Refining a minibinder against a flavin reductase family protein

The starting design was a 70-residue minibinder that laid its beta strands along those of its target, a flavin reductase family protein from Candidatus Accumulibacter. The structures and outcomes described here were all computed, with each design judged at its predicted interface, and none was measured.

Target sequence: MWSLSAHSPRLEAFRRATHYAVNVLTANQQDLSDCFASPDNSNRFDGVATSRGIAGIPLIEGCSAWFECVNEMQHPGGDHLVFLGRVQRFARGEASDPLIFHGGCYRQLRGIAER

Starting design: QEAYVIIIITKDGEVELILIIGDVVLRSERARLGDGKDNGFRLLLRIEEDVYVPIIVPWPPSADDDDDDQ

Predicted structure:
């Protein structure tokens, strides 16, 4: 038994969404990662270059990978809601190592790439 | 091959992501969904010692397409 007043607008956005994209950030996108973690940024896409994917979904440019999903089914499970996203398109970014968060810090601090 | 991204949101506002690619299953850490606007959100996807940073964006958004109730 769920009450909408007990949940964030992000839950409601997923309930209404027909699609969702997963944008796997690259090592050069630390500022974007911090932006999306900030609670008081209402314009998270300001200054963010995007392209358009399936169904017009914005894809963050410069990522290491993208998954574009159809929100195929949602299923209540007592105290949780499950969204089954079928990946319609997967792509890898051409040139960038993924952003790695390790021990509370981004790993790119040294920039060692020769492993 | 088929791939799935499963998102699980609890009534307490925690979220997990499960990525399935063929026989490979990857699972994120649990995170707080947060109280921000209905833009995307950041998760932390741990694979062994490394934590990757996906941004998940639901589409279409409620902003300006379907906000005549609000």
């Amino acid at each position: 038994m769920w009450s909408l007043s007990a949940h964030s607008p992000r839950l409601e956005a997923f309930r209404r969404a027909t699609h969702y994209a997963v944008n796997v950030l690259t090592a050069n996108q630390q500022d974007l990662s911090d932006c999306f973690a900030s609670p008081d940024n209402s314009n998270r896409f300001d200054g963010v270059a995007t392209s358009r994917g399936i169904a017009g979904i914005p894809l963050i440019e410069g990522c290491s990978a993208w998954f574009e999903c159809v929100n195929e089914m949602q299923h209540p499970g007592g105290d949780h809601l499950v969204f089954l996203g079928r990946v319609q398109r997967f792509a890898r970014g051409e040139a960038s190592d993924p952003l790695i968060f390790h021990g509370g810090c981004y790993r790119q601090l040294r920039g060692i790439a020769e492993r | 091959q088929e791939a799935y991204v499963i998102i699980i949101i609890t009534k307490d506002g925690e979220v997990e992501l499960i990525l399935i690619i063929g026989d490979v299953v990857l699972r994120s850490e649990r995170a707080r969904l947060g109280d921000g606007k209905d833009n995307g959100f950041r998760l932390l996807l741990r694979i062994e010692e490394d934590v990757y940073v996906p941004i998940i964006v639901p589409w279409p958004p409620s902003a300006d397409d379907d906000d005549d109730d609000q």

Two binder strands made most of the contact. In the first, A3, V5, I7 and I9 formed backbone hydrogen bonds with target V87, G85, F83 and L81, while I7 and I9 rested against target F14. Near the other end of the chain, binder V51, V53, I55 and V57 paired with target F101, L25, N23 and A21. Between these strands, a binder loop spanning roughly positions 32 to 39 touched target R10 and F45. Each round made substitutions in the best binder so far, called the working design.

In round 1, the variant with K37R and P58S was set against the starting design, and its predicted binding was superior. Binder K37 had made no lasting contact, and arginine only grazed target R10 and S42. Binder P58 had leaned on target A13 and F14, whereas serine paired its backbone with target A21, hydrogen-bonded to N23 and the backbone of the target's own P58, and met F45. Binder Y52 took over the pairing with target F101, suggesting that the strand had slipped by one residue. Proline lacks a backbone NH, so its removal may have allowed this arrangement, although neither substitution was tested alone. Both were carried forward.

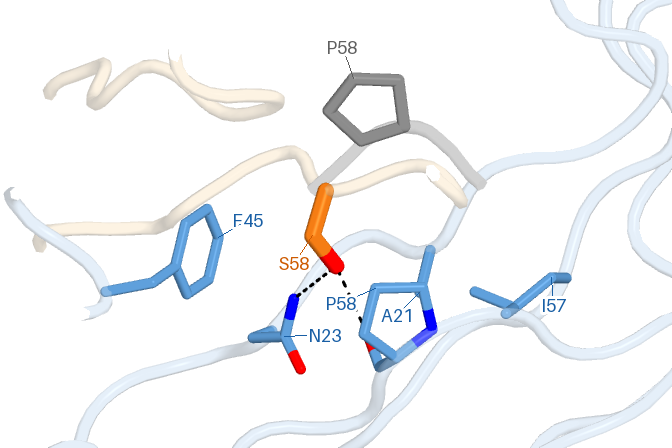
P58S near target A21, N23, F45 and P58, with the old binder laid onto the new pose, the old side chain gray, the new one orange and target residues blue. These views use one predicted model apiece and draw its polar contacts as dashes; only those that persist from model to model count as bonds in the text.

Round 2 built D38T from the working design, giving a binder predicted to be neither stronger nor weaker. In the binder's loop, D38 had formed salt bridges with target R10 and R44. Uncharged threonine gave these up but kept the backbone hydrogen bond to R10 and fitted against S42, N43, R44 and F45, which may have compensated. Aspartate stayed.

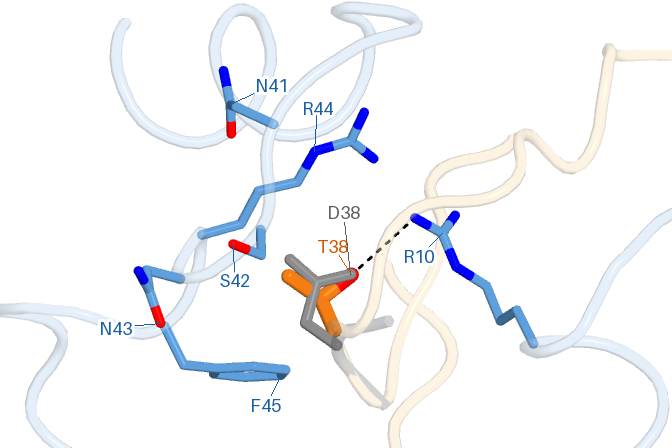
D38T beside target R10, S42, N43, R44 and F45.

In round 3, the computed effect of F41L with P54K was neutral. Binder position 41 only brushed the target with either side chain. At binder position 54, lysine preserved proline's backbone pairing with target L25 and contact with S33, and added a hydrogen bond to Q30, but no longer touched L99. This looked like an even trade of nonpolar for polar contact, and neither substitution was kept.

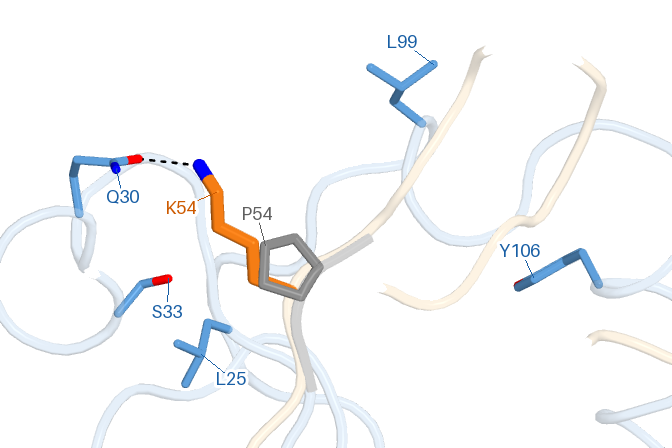
P54K among target L25, Q30, S33 and L99.

With D12W and D35E in round 4, the binder appeared to bind just as tightly in the model. Tryptophan reached target D79 from a binder loop position that had lacked a stable partner. Binder D35 had skimmed the surface, while E35 made backbone hydrogen bonds to target P39 and R44. However, binder D38 lost its backbone bond to target R10, so the loop seemed to have exchanged one hold for another. The working design was unchanged.

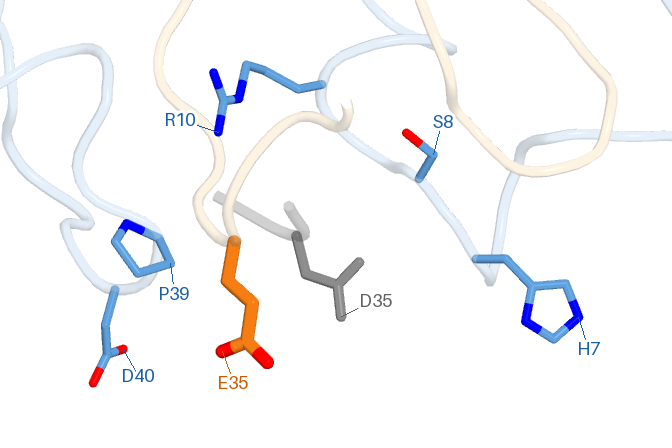
D35E near target R10, P39 and D40.

When L17R and S58Y were introduced in round 5, predicted binding weakened greatly. Binder L17 had lightly touched target V22, and arginine found no steady partner. At binder position 58, tyrosine kept the backbone pairing with target A21 and lay against F45, P58 and I60, but lost serine's hydrogen bonds to N23 and P58. Binder V5, I7 and L19 also lost contact with target Y20, F83 and F67, respectively. Either the bulky ring or the new charge on a formerly hydrophobic strand position could have disturbed the fit, and both were discarded.

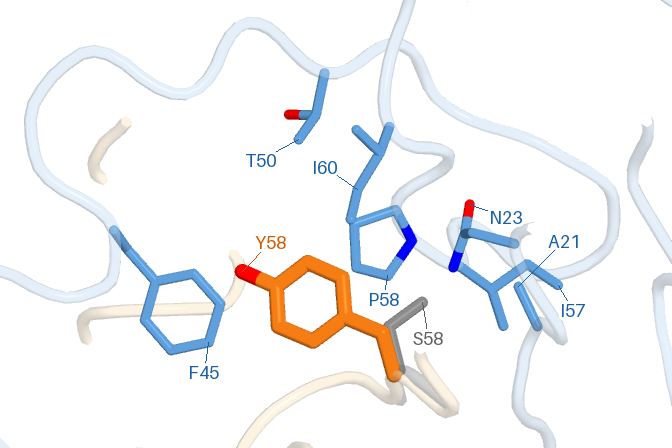
S58Y with target A21, N23, F45, P58 and I60.

Round 6 compared G34P plus G40A with the working design and found their modelled binding indistinguishable. Proline at binder position 34 made only glancing contact, as glycine had. Just past the loop, binder G40 had offered backbone hydrogen bonds to target R10 and R44, and alanine replaced these with packing against F36 and F45. The methyl group suited those aromatic rings, but perhaps only repaid the lost bonds. Both glycines remained.

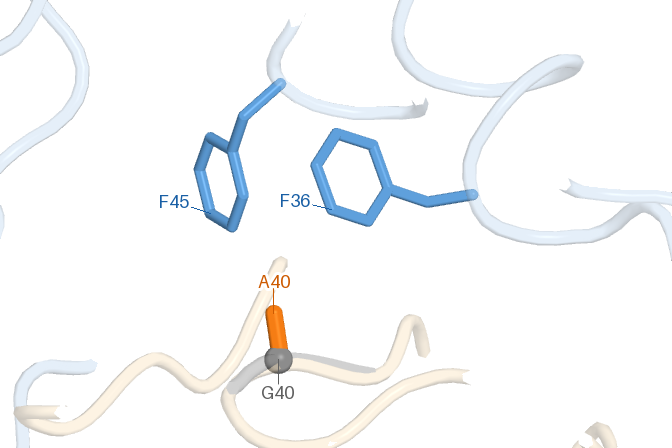
G40A beside target F36 and F45.

The round 7 variant, carrying N39P and G40A, was predicted to be neither the stronger nor the weaker binder. Proline settled against target F45, which binder N39 had only grazed. Binder A40 again met target F36 and F45, this time retaining the backbone bond to R10. Even this extra nonpolar contact brought no clear gain, and the pair was set aside.

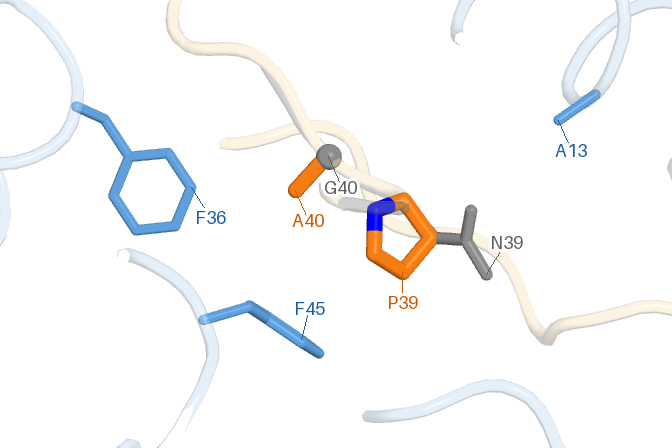
G40A and N39P near target A13, F36 and F45.

In round 8, the effect of G34D on predicted binding was neutral. Where binder G34 had made little contact, aspartate formed salt bridges with target R10 and R44. Meanwhile, binder D38 lost its backbone bond to R10, and binder S58 lost touch with target F45. The charges were complementary, but both arginines already had a partner in D38, which may have limited the benefit. G34D was not adopted.

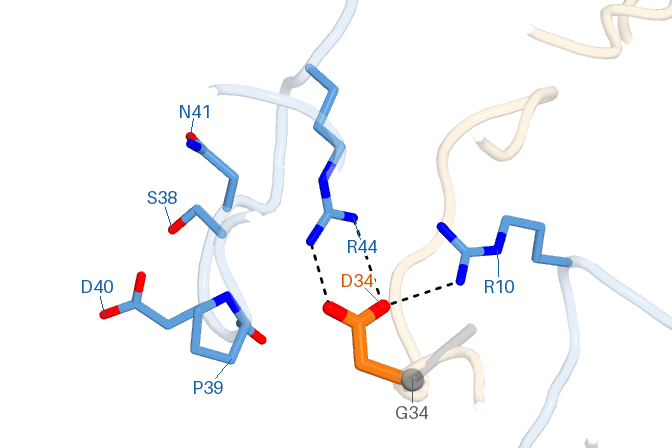
G34D near target R10, P39, D40 and R44.

With D38N and D65M in round 9, the binder was expected to hold the target just as tightly. Binder N38 lost aspartate's salt bridges but hydrogen-bonded to target R10 and the backbone of N43, and still lay against R44. These neutral interactions plausibly stood in for the charged ones. Position 65, in the binder's tail, had no persistent contact before or after. Neither substitution was retained.

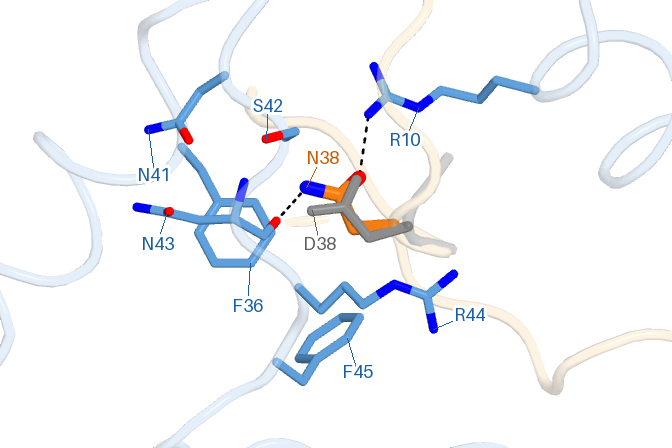
D38N among target R10, N43, R44 and F45.

When S58G was introduced in round 10, computed binding stayed about the same. Glycine kept only the backbone pairing with target A21, giving up serine's other hydrogen bonds and its contact with F45. This suggested that backbone pairing mattered more at this binder position than the hydroxyl did. Serine stayed in place.

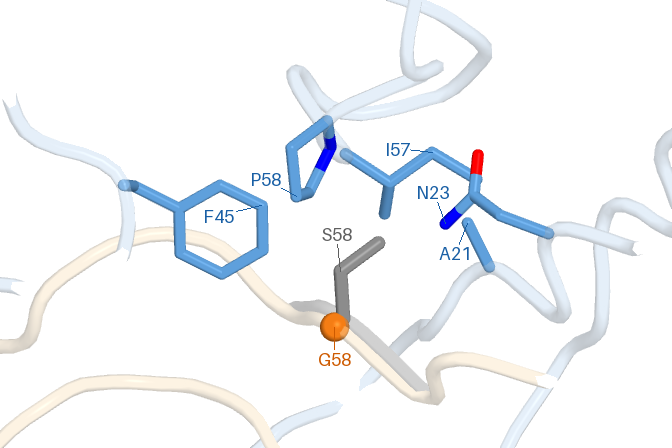
S58G near target A21, N23, F45 and P58.

In round 11, the Y4W variant was set against the working design, and its predicted binding proved superior. In the binder's first strand, tryptophan lay on target L84 and R86, just as tyrosine had. Its larger ring may have covered the leucine and the arginine's long side chain more fully. The new contacts arose in the binder's loop, where R32 met target P39 and formed a salt bridge with D40, and G36 paired its backbone with P39. The local contacts did not explain that distant change. Y4W joined the working design.

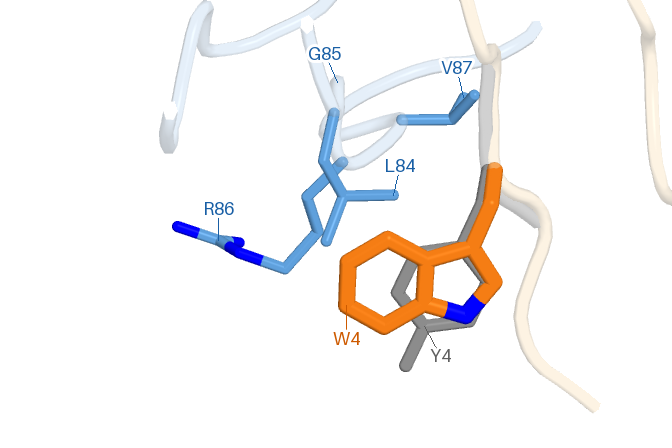
Y4W beside target L84, G85, R86 and V87.

Round 12 built S58T on this new working design, and the model made it neither stronger nor weaker. Threonine preserved serine's hydrogen bonds and added contact with target I60, while the binder's loop lost contacts with target P39 and S42. The site evidently had room for an extra methyl group, with no net reward, so S58 remained.

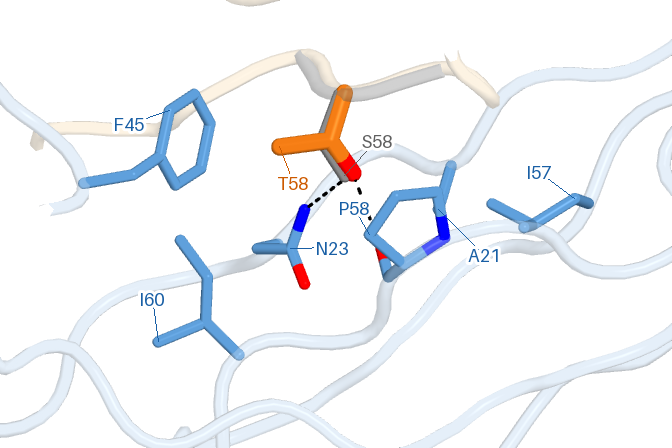
S58T with target A21, N23, F45, P58 and I60.

In round 13, the predicted effect of G34R was negative. Arginine made a backbone hydrogen bond to target R10 and rested on P39, but binder R32 lost its hold on target P39 and D40. Proline and aspartate had been tolerated here, though before Y4W, so a likely cause was a long, positive side chain unsettling the loop near target R10 and R44. Glycine was kept.

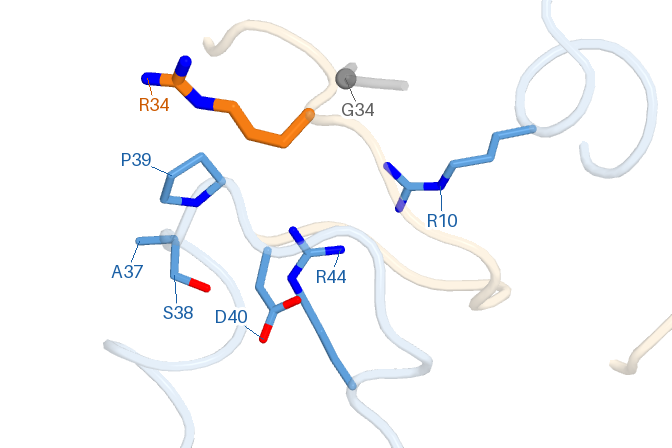
G34R near target R10, P39, D40 and R44.

With D38N alone in round 14, the binder appeared to bind less tightly in the prediction. Asparagine merely lay against target R44, without aspartate's salt bridges or hydrogen bonds, and binder R32 and D35 lost their bonds to target D40. Lost charge could not be the whole explanation, since uncharged residues had been tolerated in rounds 2 and 9. Those variants had kept the backbone bond to R10 and lacked W4, so the cost probably depended on how the whole loop settled. D38N was dropped.

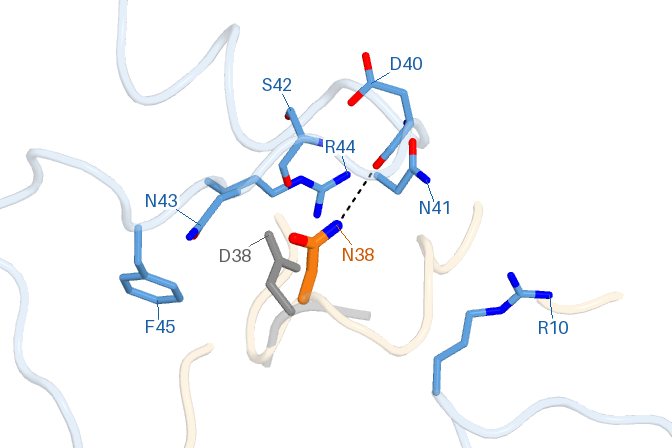
D38N near target R10, D40, R44 and F45.

When L33M was introduced in round 15, modelled binding stayed about the same. Like leucine, methionine in this binder loop position made a backbone hydrogen bond to target R10 and nestled against R10 and L11. Two hydrophobic side chains of similar size seemed to do the same job, and leucine was retained.

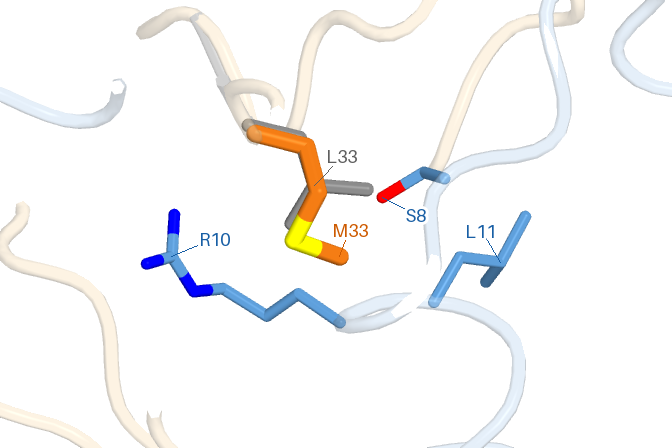
L33M beside target S8, R10 and L11.

Round 16 weighed I8T against the working design and found no difference in predicted binding. Both side chains touched target H80 from the binder's first strand. Both are beta-branched and suit a strand, and the polar histidine apparently did not need a fully hydrophobic neighbor. I8 stayed.

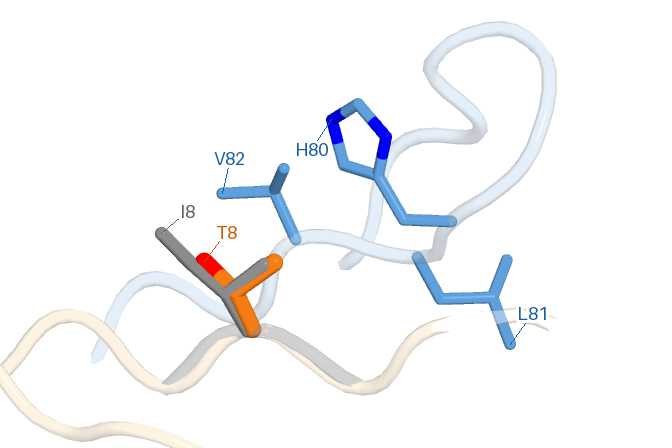
I8T beside target H80, L81 and V82.

The round 17 variant, built with I9Y and D38N, was predicted to be the weaker binder. Binder I9 had fitted against target L11, F14 and F83. Tyrosine kept L11 and the backbone pairing with L81, and reached W2, but left both phenylalanines. Binder N38 hydrogen-bonded to target R10 and the backbone of N41, yet the salt bridges from positions 38 and 32 were gone. Because D38N had already lowered predicted binding alone, tyrosine's share was unclear. Neither was carried forward.

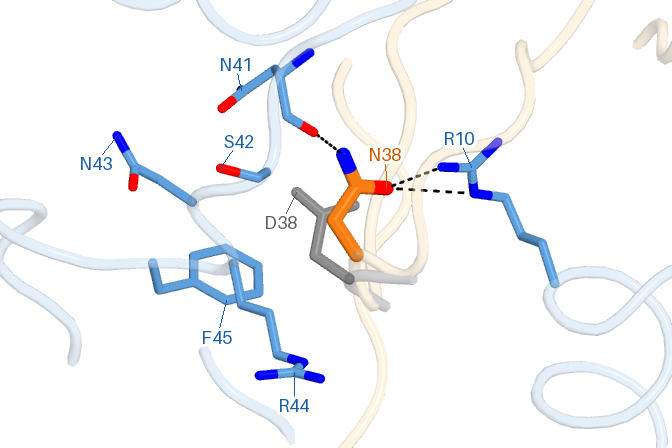
D38N among target R10, N41, R44 and F45.

The best design overall was the one from round 11, carrying Y4W, K37R and P58S. Its modelled interface was confident, and its predicted binding was far better than that of the starting design.

Final design: QEAWVIIIITKDGEVELILIIGDVVLRSERARLGDGRDNGFRLLLRIEEDVYVPIIVSWPPSADDDDDDQ

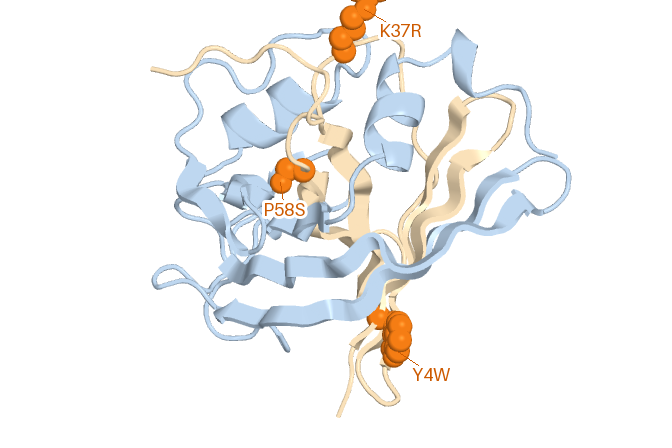
The whole final complex, with the target pale blue, the binder pale orange and the side chains that differ from the start as orange spheres.

For this target, the predictions favor a binder that pairs backbone to backbone along two strands. On the first, they favor hydrophobic residues at binder positions 5, 7 and 9, covering target L11, F14, Y20 and F83, and tryptophan over tyrosine at position 4, against L84 and R86. On the other, binder Y52, P54, I56 and S58 pair with target F101, L25, N23 and A21. Position 58 appears to want a small residue with a backbone NH, with serine, threonine and glycine all acceptable.

In the loop between them, the predictions favor leucine or methionine at binder position 33, aspartate at 38 facing target R10 and R44, and an undisturbed salt bridge from binder R32 to target D40. They argue against arginine at 34, asparagine at 38 in the final design, and the combination of arginine at 17 with tyrosine at 58. Extra contacts around the loop often came at the expense of existing ones, so a new contact is best judged alongside whatever it displaces.